The target was a bacterial DUF3349 domain-containing protein.

Target sequence: MGKNLSPKDSELYNRIDEVLHYIWDPIRVSGVPMARDEYHSYLPQVFSLVKEDASPDQIANYLIDVVTNKIGLSESMDHALEVVNVLQDWKRVLGEKYDNL

Starting minibinder sequence: DFTAEDQKLKMELIEKQAEAVGLKPGDLVAEMEKYFKGKSSKKKNKLMLKFLLRFKVLLEQNPDASPAEKKKMLKKFVKKQFKNLAKENQ

In silico complex, binder last:
């Protein structure tokens, strides 16, 4: 992330940030403005996995690893996969948007 | 950065979680702050609220735990969070 992102990648990064904070949100901090940065340390890896077309299971396993091993809470594969579906939908939608420009 | 609403939420969580684990509010705060040495008051307030928010979810995930069990959970939880913070500060 030390280089400038393309418009497509910059938008994807921002959408992933929003998904982690508002949809994944394993600590339920979406209503707490001071915690907006709570998931920022995980954002670069999620972005990389989504951008490089990691499988749904690979992305979900990373999310579960963060919840169980970094945060110390429980997380289900079903919930993680629901979040991955949203992440991959954003990649697809933004790909279509920028391919039509 | 740390607003009046943040302070109010922090105090409400301290009261509620202290009761759940069978501690006085000051003793809960002391347990959570065990590893905050050398940090400014503002950083301590932010870390405390983040710890309280995470512990709230842990308690919700373990509704049938006794107060004694919740107290043991608190001690393990604080130790784990401190190890994670030490890695982030490297």
């Amino acid at each position: 992330m030390g280089k400038n992102l393309s418009p497509k990648d910059s938008e994807l990064y921002n959408r992933i940030d929003e998904v982690l904070h508002y949809i994944w949100d394993p600590i339920r901090v979406s209503g707490v403005p001071m915690a907006r940065d709570e998931y920022h340390s995980y954002l670069p890896q999620v972005f990389s996995l989504v951008k490089e077309d990691a499988s749904p299971d690979q992305i979900a396993n990373y999310l579960i690893d963060v919840v169980t091993n970094k945060i110390g809470l429980s997380e289900s594969m079903d919930h993680a996969l629901e979040v991955v579906n949203v992440l991959q939908d954003w990649k697809r939608v933004l790909g279509e948007k920028y391919d039509n420009l | 950065d740390f607003t009046a609403e943040d302070q109010k939420l922090k105090m409400e969580l301290i009261e509620k979680q202290a009761e759940a684990v069978g501690l006085k509010p000051g003793d809960l705060v002391a347990e959570m702050e065990k590893y905050f040495k050398g940090k400014s008051s503002k950083k301590k307030n932010k870390l405390m609220l983040k710890f309280l928010l995470r512990f709230k979810v842990l308690l919700e995930q373990n509704p049938d735990a006794s107060p004694a069990e919740k107290k043991k959970m608190l001690k393990k939880f604080v130790k784990k969070q401190f190890k994670n913070l030490a890695k982030e500060n490297q």

All structures and binding effects here are computed predictions, so experiments might tell a different story.

## R54→F and V57→L

Both substitutions fell in the binder's third helix. R54 lay against the target's I27 and I71 and formed a salt bridge with E38, while V57 touched I27 and L73. The variant's predicted affinity was far lower than that of the starting design, which remained the template for further changes.

No reliable bound structure emerged. Phenylalanine cannot replace a salt bridge, and leucine may have fitted poorly where valine sat.

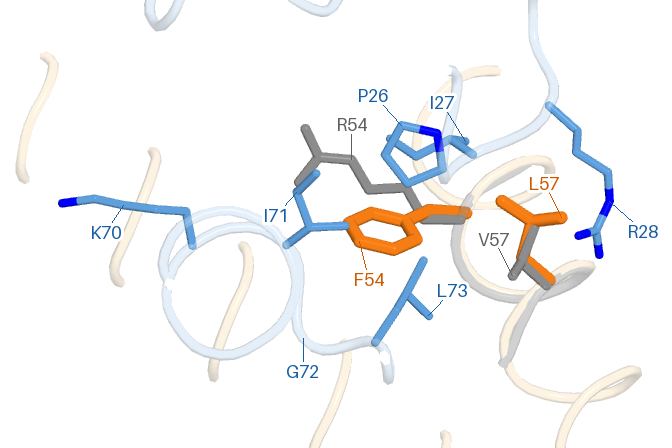
R54→F and V57→L laid onto the template's pose near target I27, I71 and L73, with old side chains gray, new ones orange and target residues blue. Dashes in these pictures mark polar contacts in a single prediction; the discussion ignores those that don't recur across predictions.

## Q61→N and K80→S

The binder's Q61, in helix 3, hydrogen-bonded to the target backbone at S74. K80, in helix 4, did likewise at N69 and also touched G72. The prediction flagged affinity as down.

The variant could not be placed with confidence. Both new side chains were shorter and might have fallen short of the target backbone, though either substitution could have caused the loss.

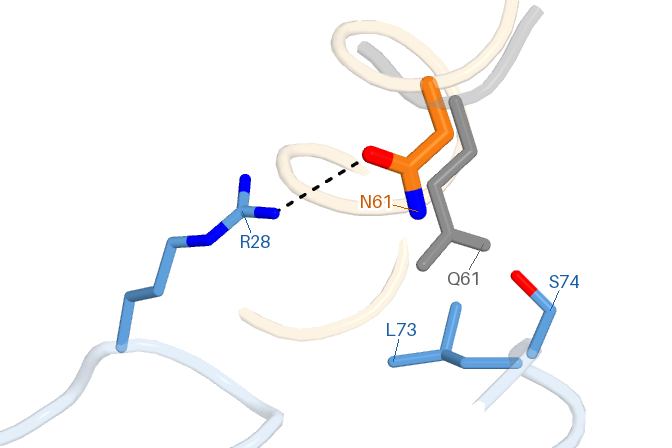
Q61→N beside target R28, L73 and S74.

## K50→R and Q81→H

K50, in binder helix 3, rested on the target's M34 and paired with its acidic D37 and E38. Q81, in helix 4, hydrogen-bonded to the backbone of target I71. The predicted effect on affinity was beneficial, and this variant became the template.

R50 kept the salt bridges and added a hydrogen bond to the M34 backbone, while H81 made no steady contact. Elsewhere, binder F77 settled against target G72, and binder K46 lost its salt bridge to D37. The new contacts may have outweighed the losses, but neither substitution can take sole credit.

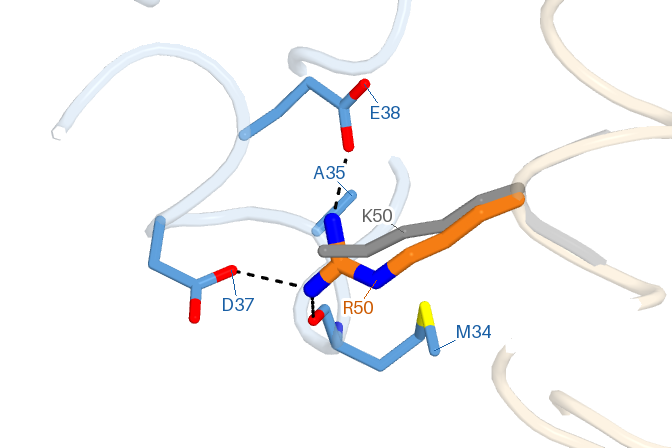
K50→R with target M34, A35, D37 and E38.

## K46→L and R54→M

In binder helix 3, K46 touched target M34, while R54 spanned I27, I71 and E38. We'd expect this variant to bind more weakly than the template.

L46 still touched M34, but M54 kept only I27. Contacts shifted elsewhere too: binder L49 moved from M34 to V32, and D6 and L9 in helix 1 lost their holds on M34 and V32, respectively. Uncharged methionine cannot pair with E38, which plausibly contributed.

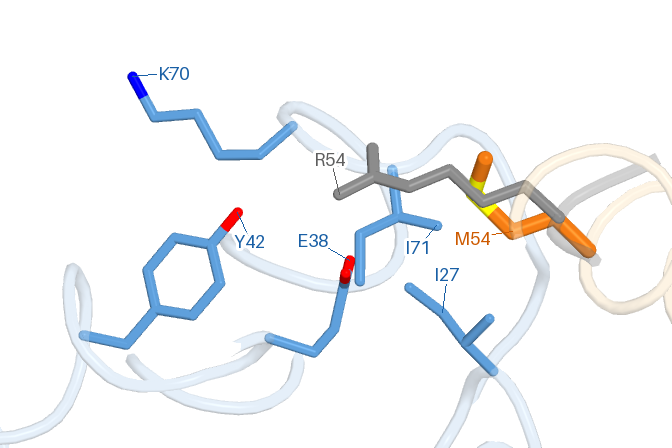
R54→M among target I27, E38 and I71.

## L9→R and V57→F

The binder's L9, in helix 1, leaned on target V32, and its V57 nestled against I27, R28 and L73. In the prediction, this pair seemed to hurt binding badly.

There was no dependable pose to inspect. Arginine brought charge to a nonpolar contact, and phenylalanine may have been too bulky for valine's space.

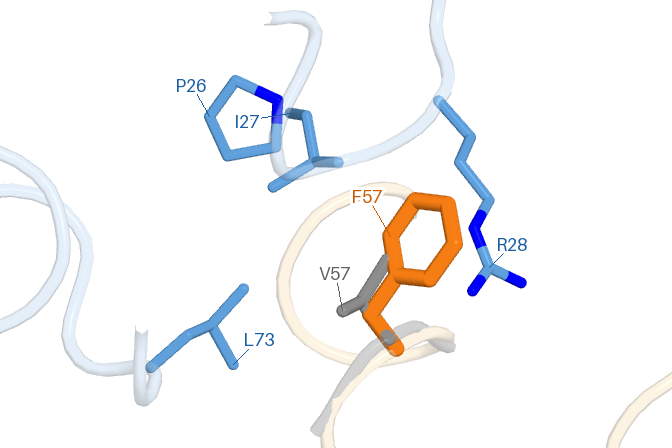
V57→F near target P26, I27, R28 and L73.

## K46→L and L49→I

K46 and L49, about a turn apart on binder helix 3, both touched the target's M34. The variant's modelled affinity was lower than the template's.

Both replacements still reached M34. Farther away, binder R54 lost contact with target I71, and binder N84 lost its hydrogen bond to the K70 backbone. Reshaping the surface around M34 may have slightly altered how the binder sat.

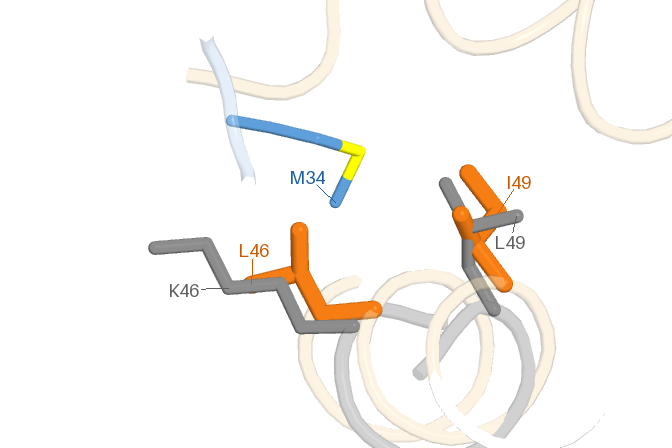
L49→I and K46→L around target M34.

## E60→D and K80→R

E60, in binder helix 3, formed a salt bridge with target R28, while the binder's K80 now only grazed T68, N69 and G72. Predicted affinity was flagged as sharply down.

D60 retained the salt bridge, and R80 rested against G72. Both substitutions preserved charge, and the contacts do not explain so large a drop.

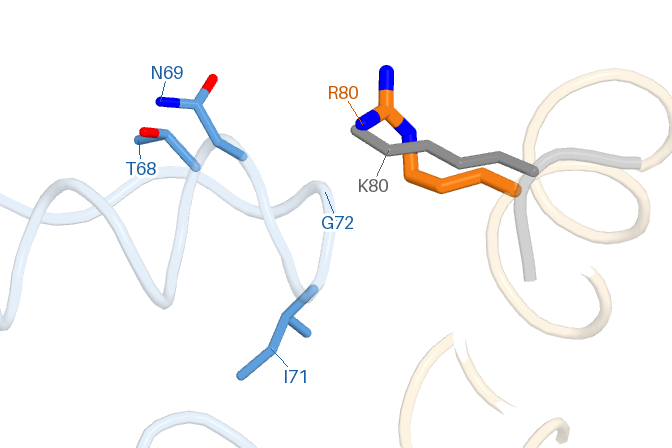
K80→R beside target T68, N69, I71 and G72.

## L49→F and Q61→H

The binder's L49 sat against target M34, and its Q61 touched S74 and hydrogen-bonded to that residue's backbone. The computed effect on affinity was detrimental.

F49 reached both V32 and M34, but H61 lost S74 and merely brushed R28. Binder K46 took over R50's bonds to M34 and D37, binder L53 lost V32, and R54 gained a hydrogen bond to target Y42. The larger ring at position 49 may have won contact at its neighbours' expense.

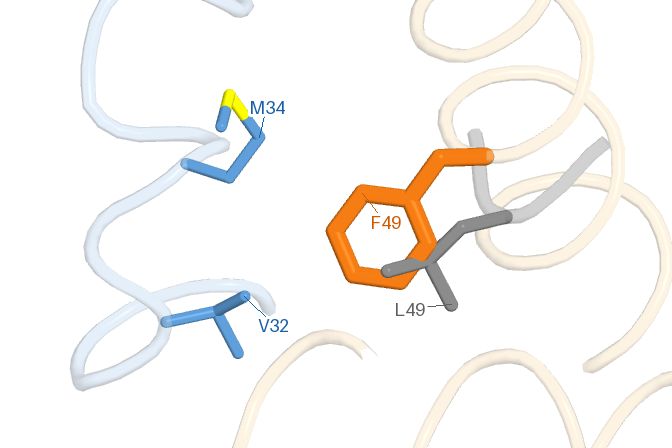
L49→F next to target V32 and M34.

## L49→E and K80→M

Binder L49 offered a hydrophobic surface to target M34, while K80 skimmed T68, N69 and G72. For this variant, we'd expect weaker binding than the template's.

E49 stayed against M34, and M80 made contact with target I71 and G72. However, binder L9 came away from V32 and K46 from M34. Placing a carboxylate against methionine probably carried a cost, since charged groups prefer water.

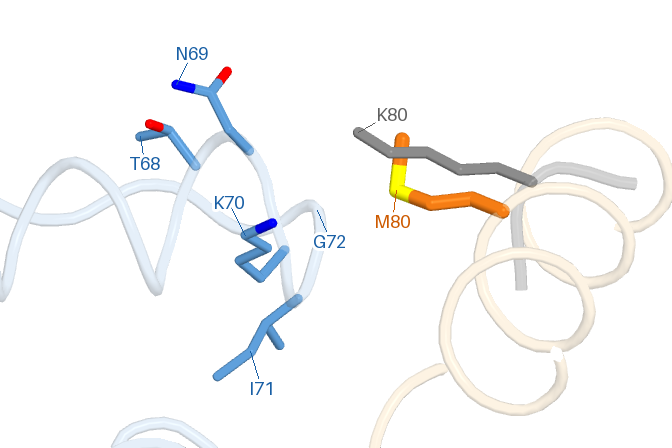
K80→M with target residues T68 through G72.

## R50→Y and F77→N

The binder's R50 bonded to the target's M34 backbone and paired with D37 and E38. F77, in binder helix 4, covered target G72. Together, the substitutions seemed to hurt predicted binding severely.

The complex had no trustworthy pose. Tyrosine removed a positive charge facing an acidic patch, and asparagine removed a broad nonpolar surface, so either could have mattered.

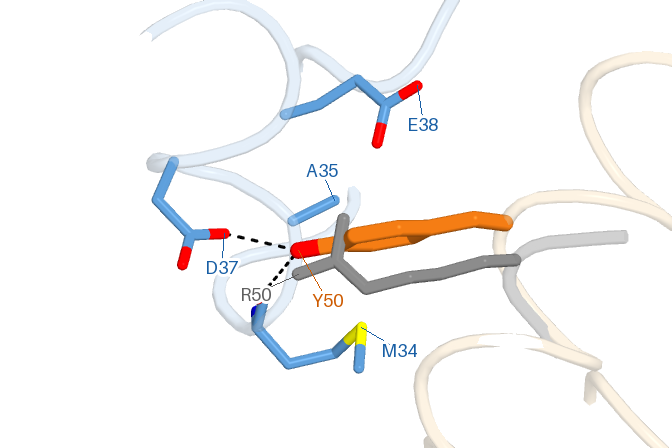
R50→Y near target M34, A35, D37 and E38.

## R50→K and Q61→N

Binder R50, which engaged target M34, D37 and E38, went back to lysine. Q61, which held the target backbone at S74, was shortened by one carbon. Predicted affinity came out higher, making this variant the new template.

K50 kept the salt bridges, while N61 only brushed R28 and S74. Binder K46 regained D37 and H81 settled onto target I71 and G72, although N84 lost its hydrogen bond to K70. The gain may have come from these indirect adjustments. Q61→N had earlier fared worse alongside K80→S, so its company seems to matter.

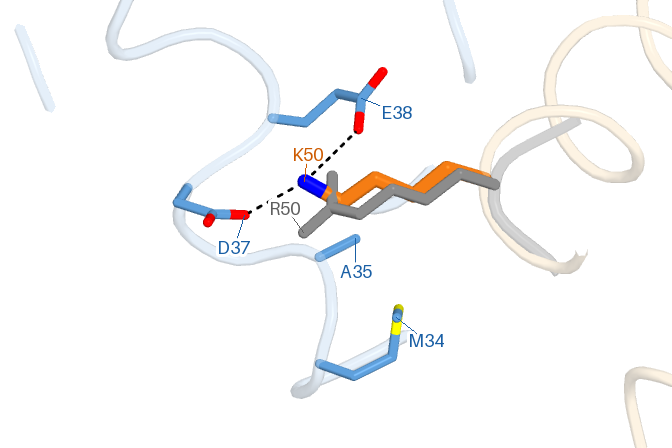
R50→K facing target M34, A35, D37 and E38.

## R54→A and E88→Q

Binder R54 still contacted target I27, I71 and E38. E88, in binder helix 4, lay against target S41 and Y42 and hydrogen-bonded to the latter. The prediction flagged a steep fall in affinity.

No convincing pose was found. Alanine lacks both arginine's reach and its charge, a likely cause, though the milder change at position 88 may have contributed.

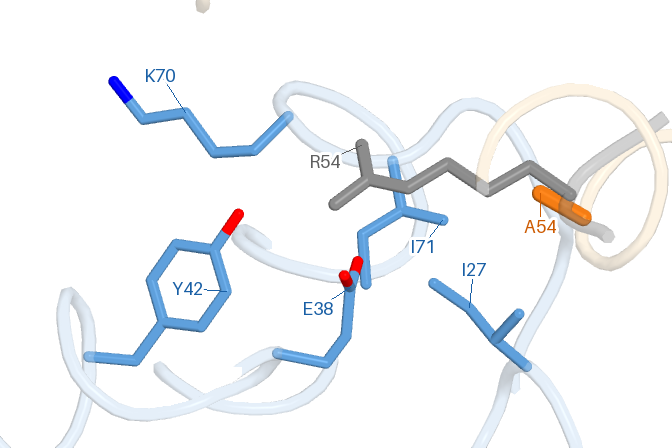
R54→A with target I27, E38, Y42 and I71.

## R54→K and E88→A

Here lysine replaced the binder arginine that met target I27, I71 and E38, and alanine replaced the glutamate that met S41 and Y42. The expected effect on affinity was strongly detrimental.

Again the pose was uncertain. Keeping a positive charge at position 54 was not enough in this pairing. Lysine may have lacked arginine's broad bonding geometry, or losing the hydrogen bond to Y42 may have been costly.

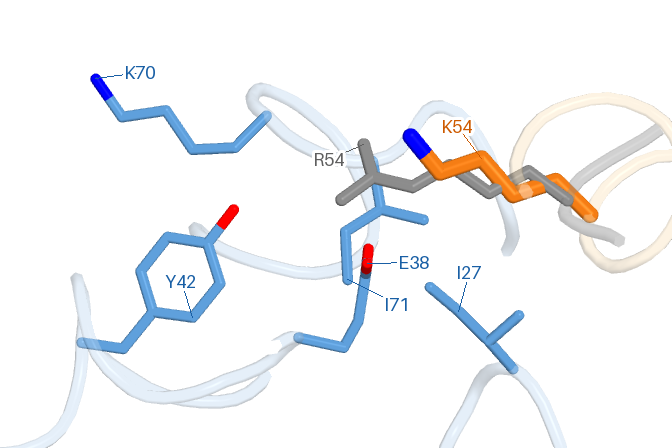
R54→K among target I27, E38, Y42 and I71.

## K46→R and L58→V

In binder helix 3, K46 touched target M34 and paired with D37, while L58 pressed against target L73. We'd expect this variant to bind less tightly than the template.

R46 reproduced the lysine's contacts, but V58 scarcely reached L73. Looser hydrophobic packing from the shorter side chain is the likelier explanation.

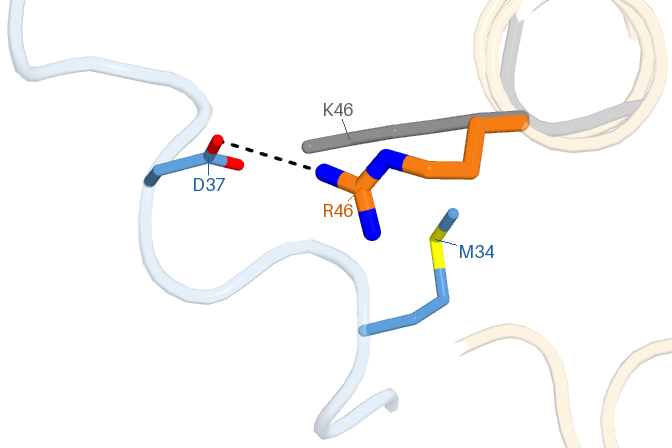
K46→R beside target M34 and D37.

## D1→G and K56→R

Neither D1, at the binder's N-terminus, nor K56, in helix 3, had a steady contact with the target. The pair seemed to help predicted binding, and both substitutions entered the template.

G1 made no steady contact either, but R56 hydrogen-bonded to the target backbone at I27 and R28. Arginine's guanidinium group is well suited to bridging neighbouring carbonyls. That probably explains the gain, although K56→R was not tested alone.

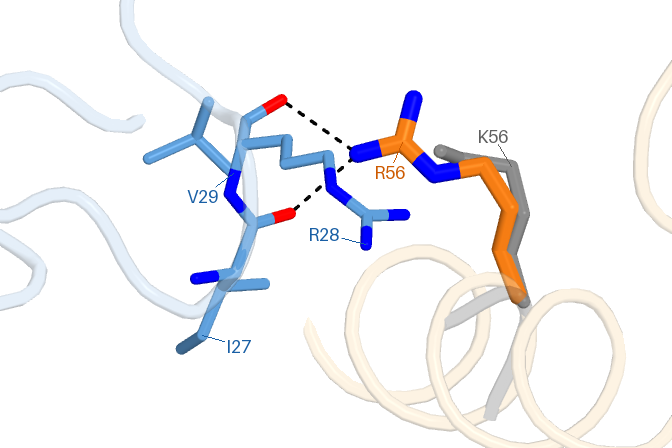
K56→R alongside target I27, R28 and V29.

## T3→S and M11→D

The binder's T3, in the opening loop, and M11, in helix 1, both lacked lasting target contacts. Predicted affinity was about the same as the template's, and the template was kept.

Neither S3 nor D11 engaged the target, which probably explains why even a new charge made little difference.

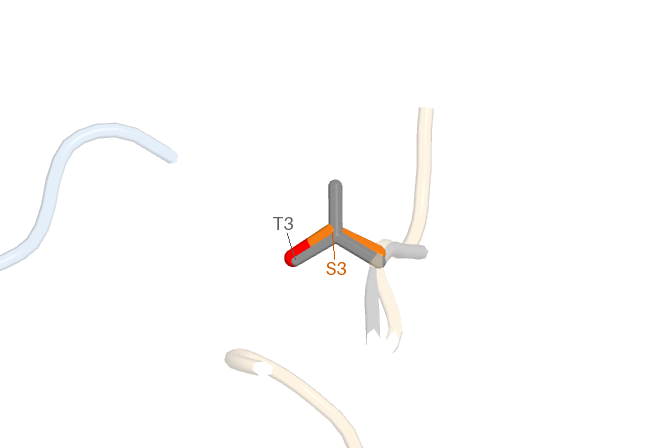
T3→S, with no target residue close enough to be drawn.

## L9→M and R54→M

Binder L9 touched target V32, and R54 lay across I27 and I71 while pairing with E38. Computed affinity was flagged as far down.

This variant could not be reliably positioned. As in the earlier R54→M variant, the missing charge opposite E38 is a reasonable suspect, though the partner substitution and the template both differed.

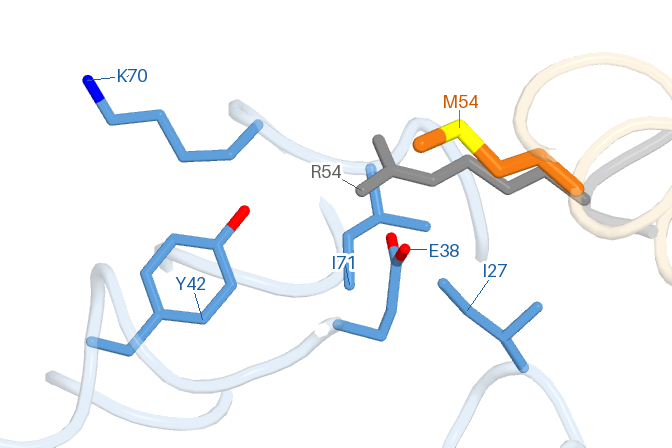
R54→M near target I27, E38 and I71.

## K50→I and E88→A

The binder's K50 rested on target M34 and paired with D37 and E38, while its E88 held S41 and Y42. The predicted effect on affinity was heavily detrimental.

The binder shifted its pose, leaving I50 just grazing target Y22 and A88 without a steady partner. Binder L9 lost V32, R56 lost its bond to I27, and H81 lost G72. Removing polar anchors from two helices at once may have let the binder slide.

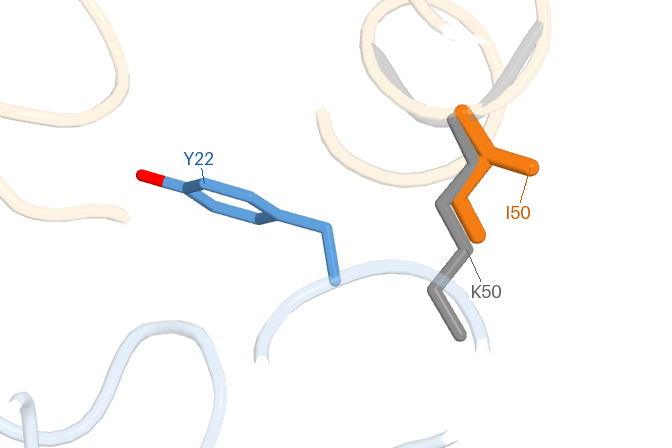
K50→I near target Y22, with the template laid onto the new pose.

## The resulting design

The best design overall was the D1→G and K56→R variant, which also carried Q61→N and Q81→H. Its predicted binding was far better than the starting design's, and its interface was modelled with confidence.

Final sequence: GFTAEDQKLKMELIEKQAEAVGLKPGDLVAEMEKYFKGKSSKKKNKLMLKFLLRFRVLLENNPDASPAEKKKMLKKFVKKHFKNLAKENQ

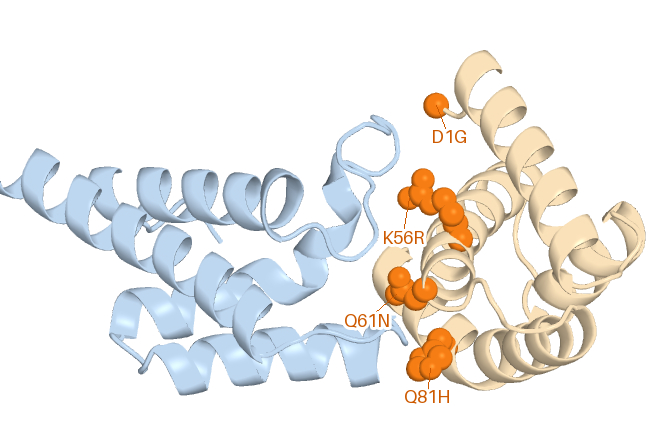
The whole final complex, with the target pale blue, the binder pale orange and side chains that differ from the start as orange spheres.

## What this target wants

The predictions favor a binder whose third helix presents positive charge to the target's D37 and E38. That means lysine or arginine at position 50 and arginine at 54, where the long side chain also covers target I27 and I71. Every variant that replaced R54 fared worse, most by a wide margin.

Around those charges, they favor well-fitted aliphatic side chains: binder L9, L49 and L53 against the target's V29, V32 and M34 patch, V57 against I27 and L73, and L58 against L73. Arginine at binder position 56 can bond to the target backbone at I27 and R28, while E60 pairs with R28. Helix 4 completes the interface, with F77 and H81 over the target's I71 and G72 stretch, N84 at the K70 backbone and E88 at Y42.

Because substitutions came in pairs, single-position preferences remain inferences. With that caution, the predictions argue against removing the charge at binder positions 50 or 54, adding charge at 9 or 49, enlarging V57, shortening L58, or casually replacing K80 or E88.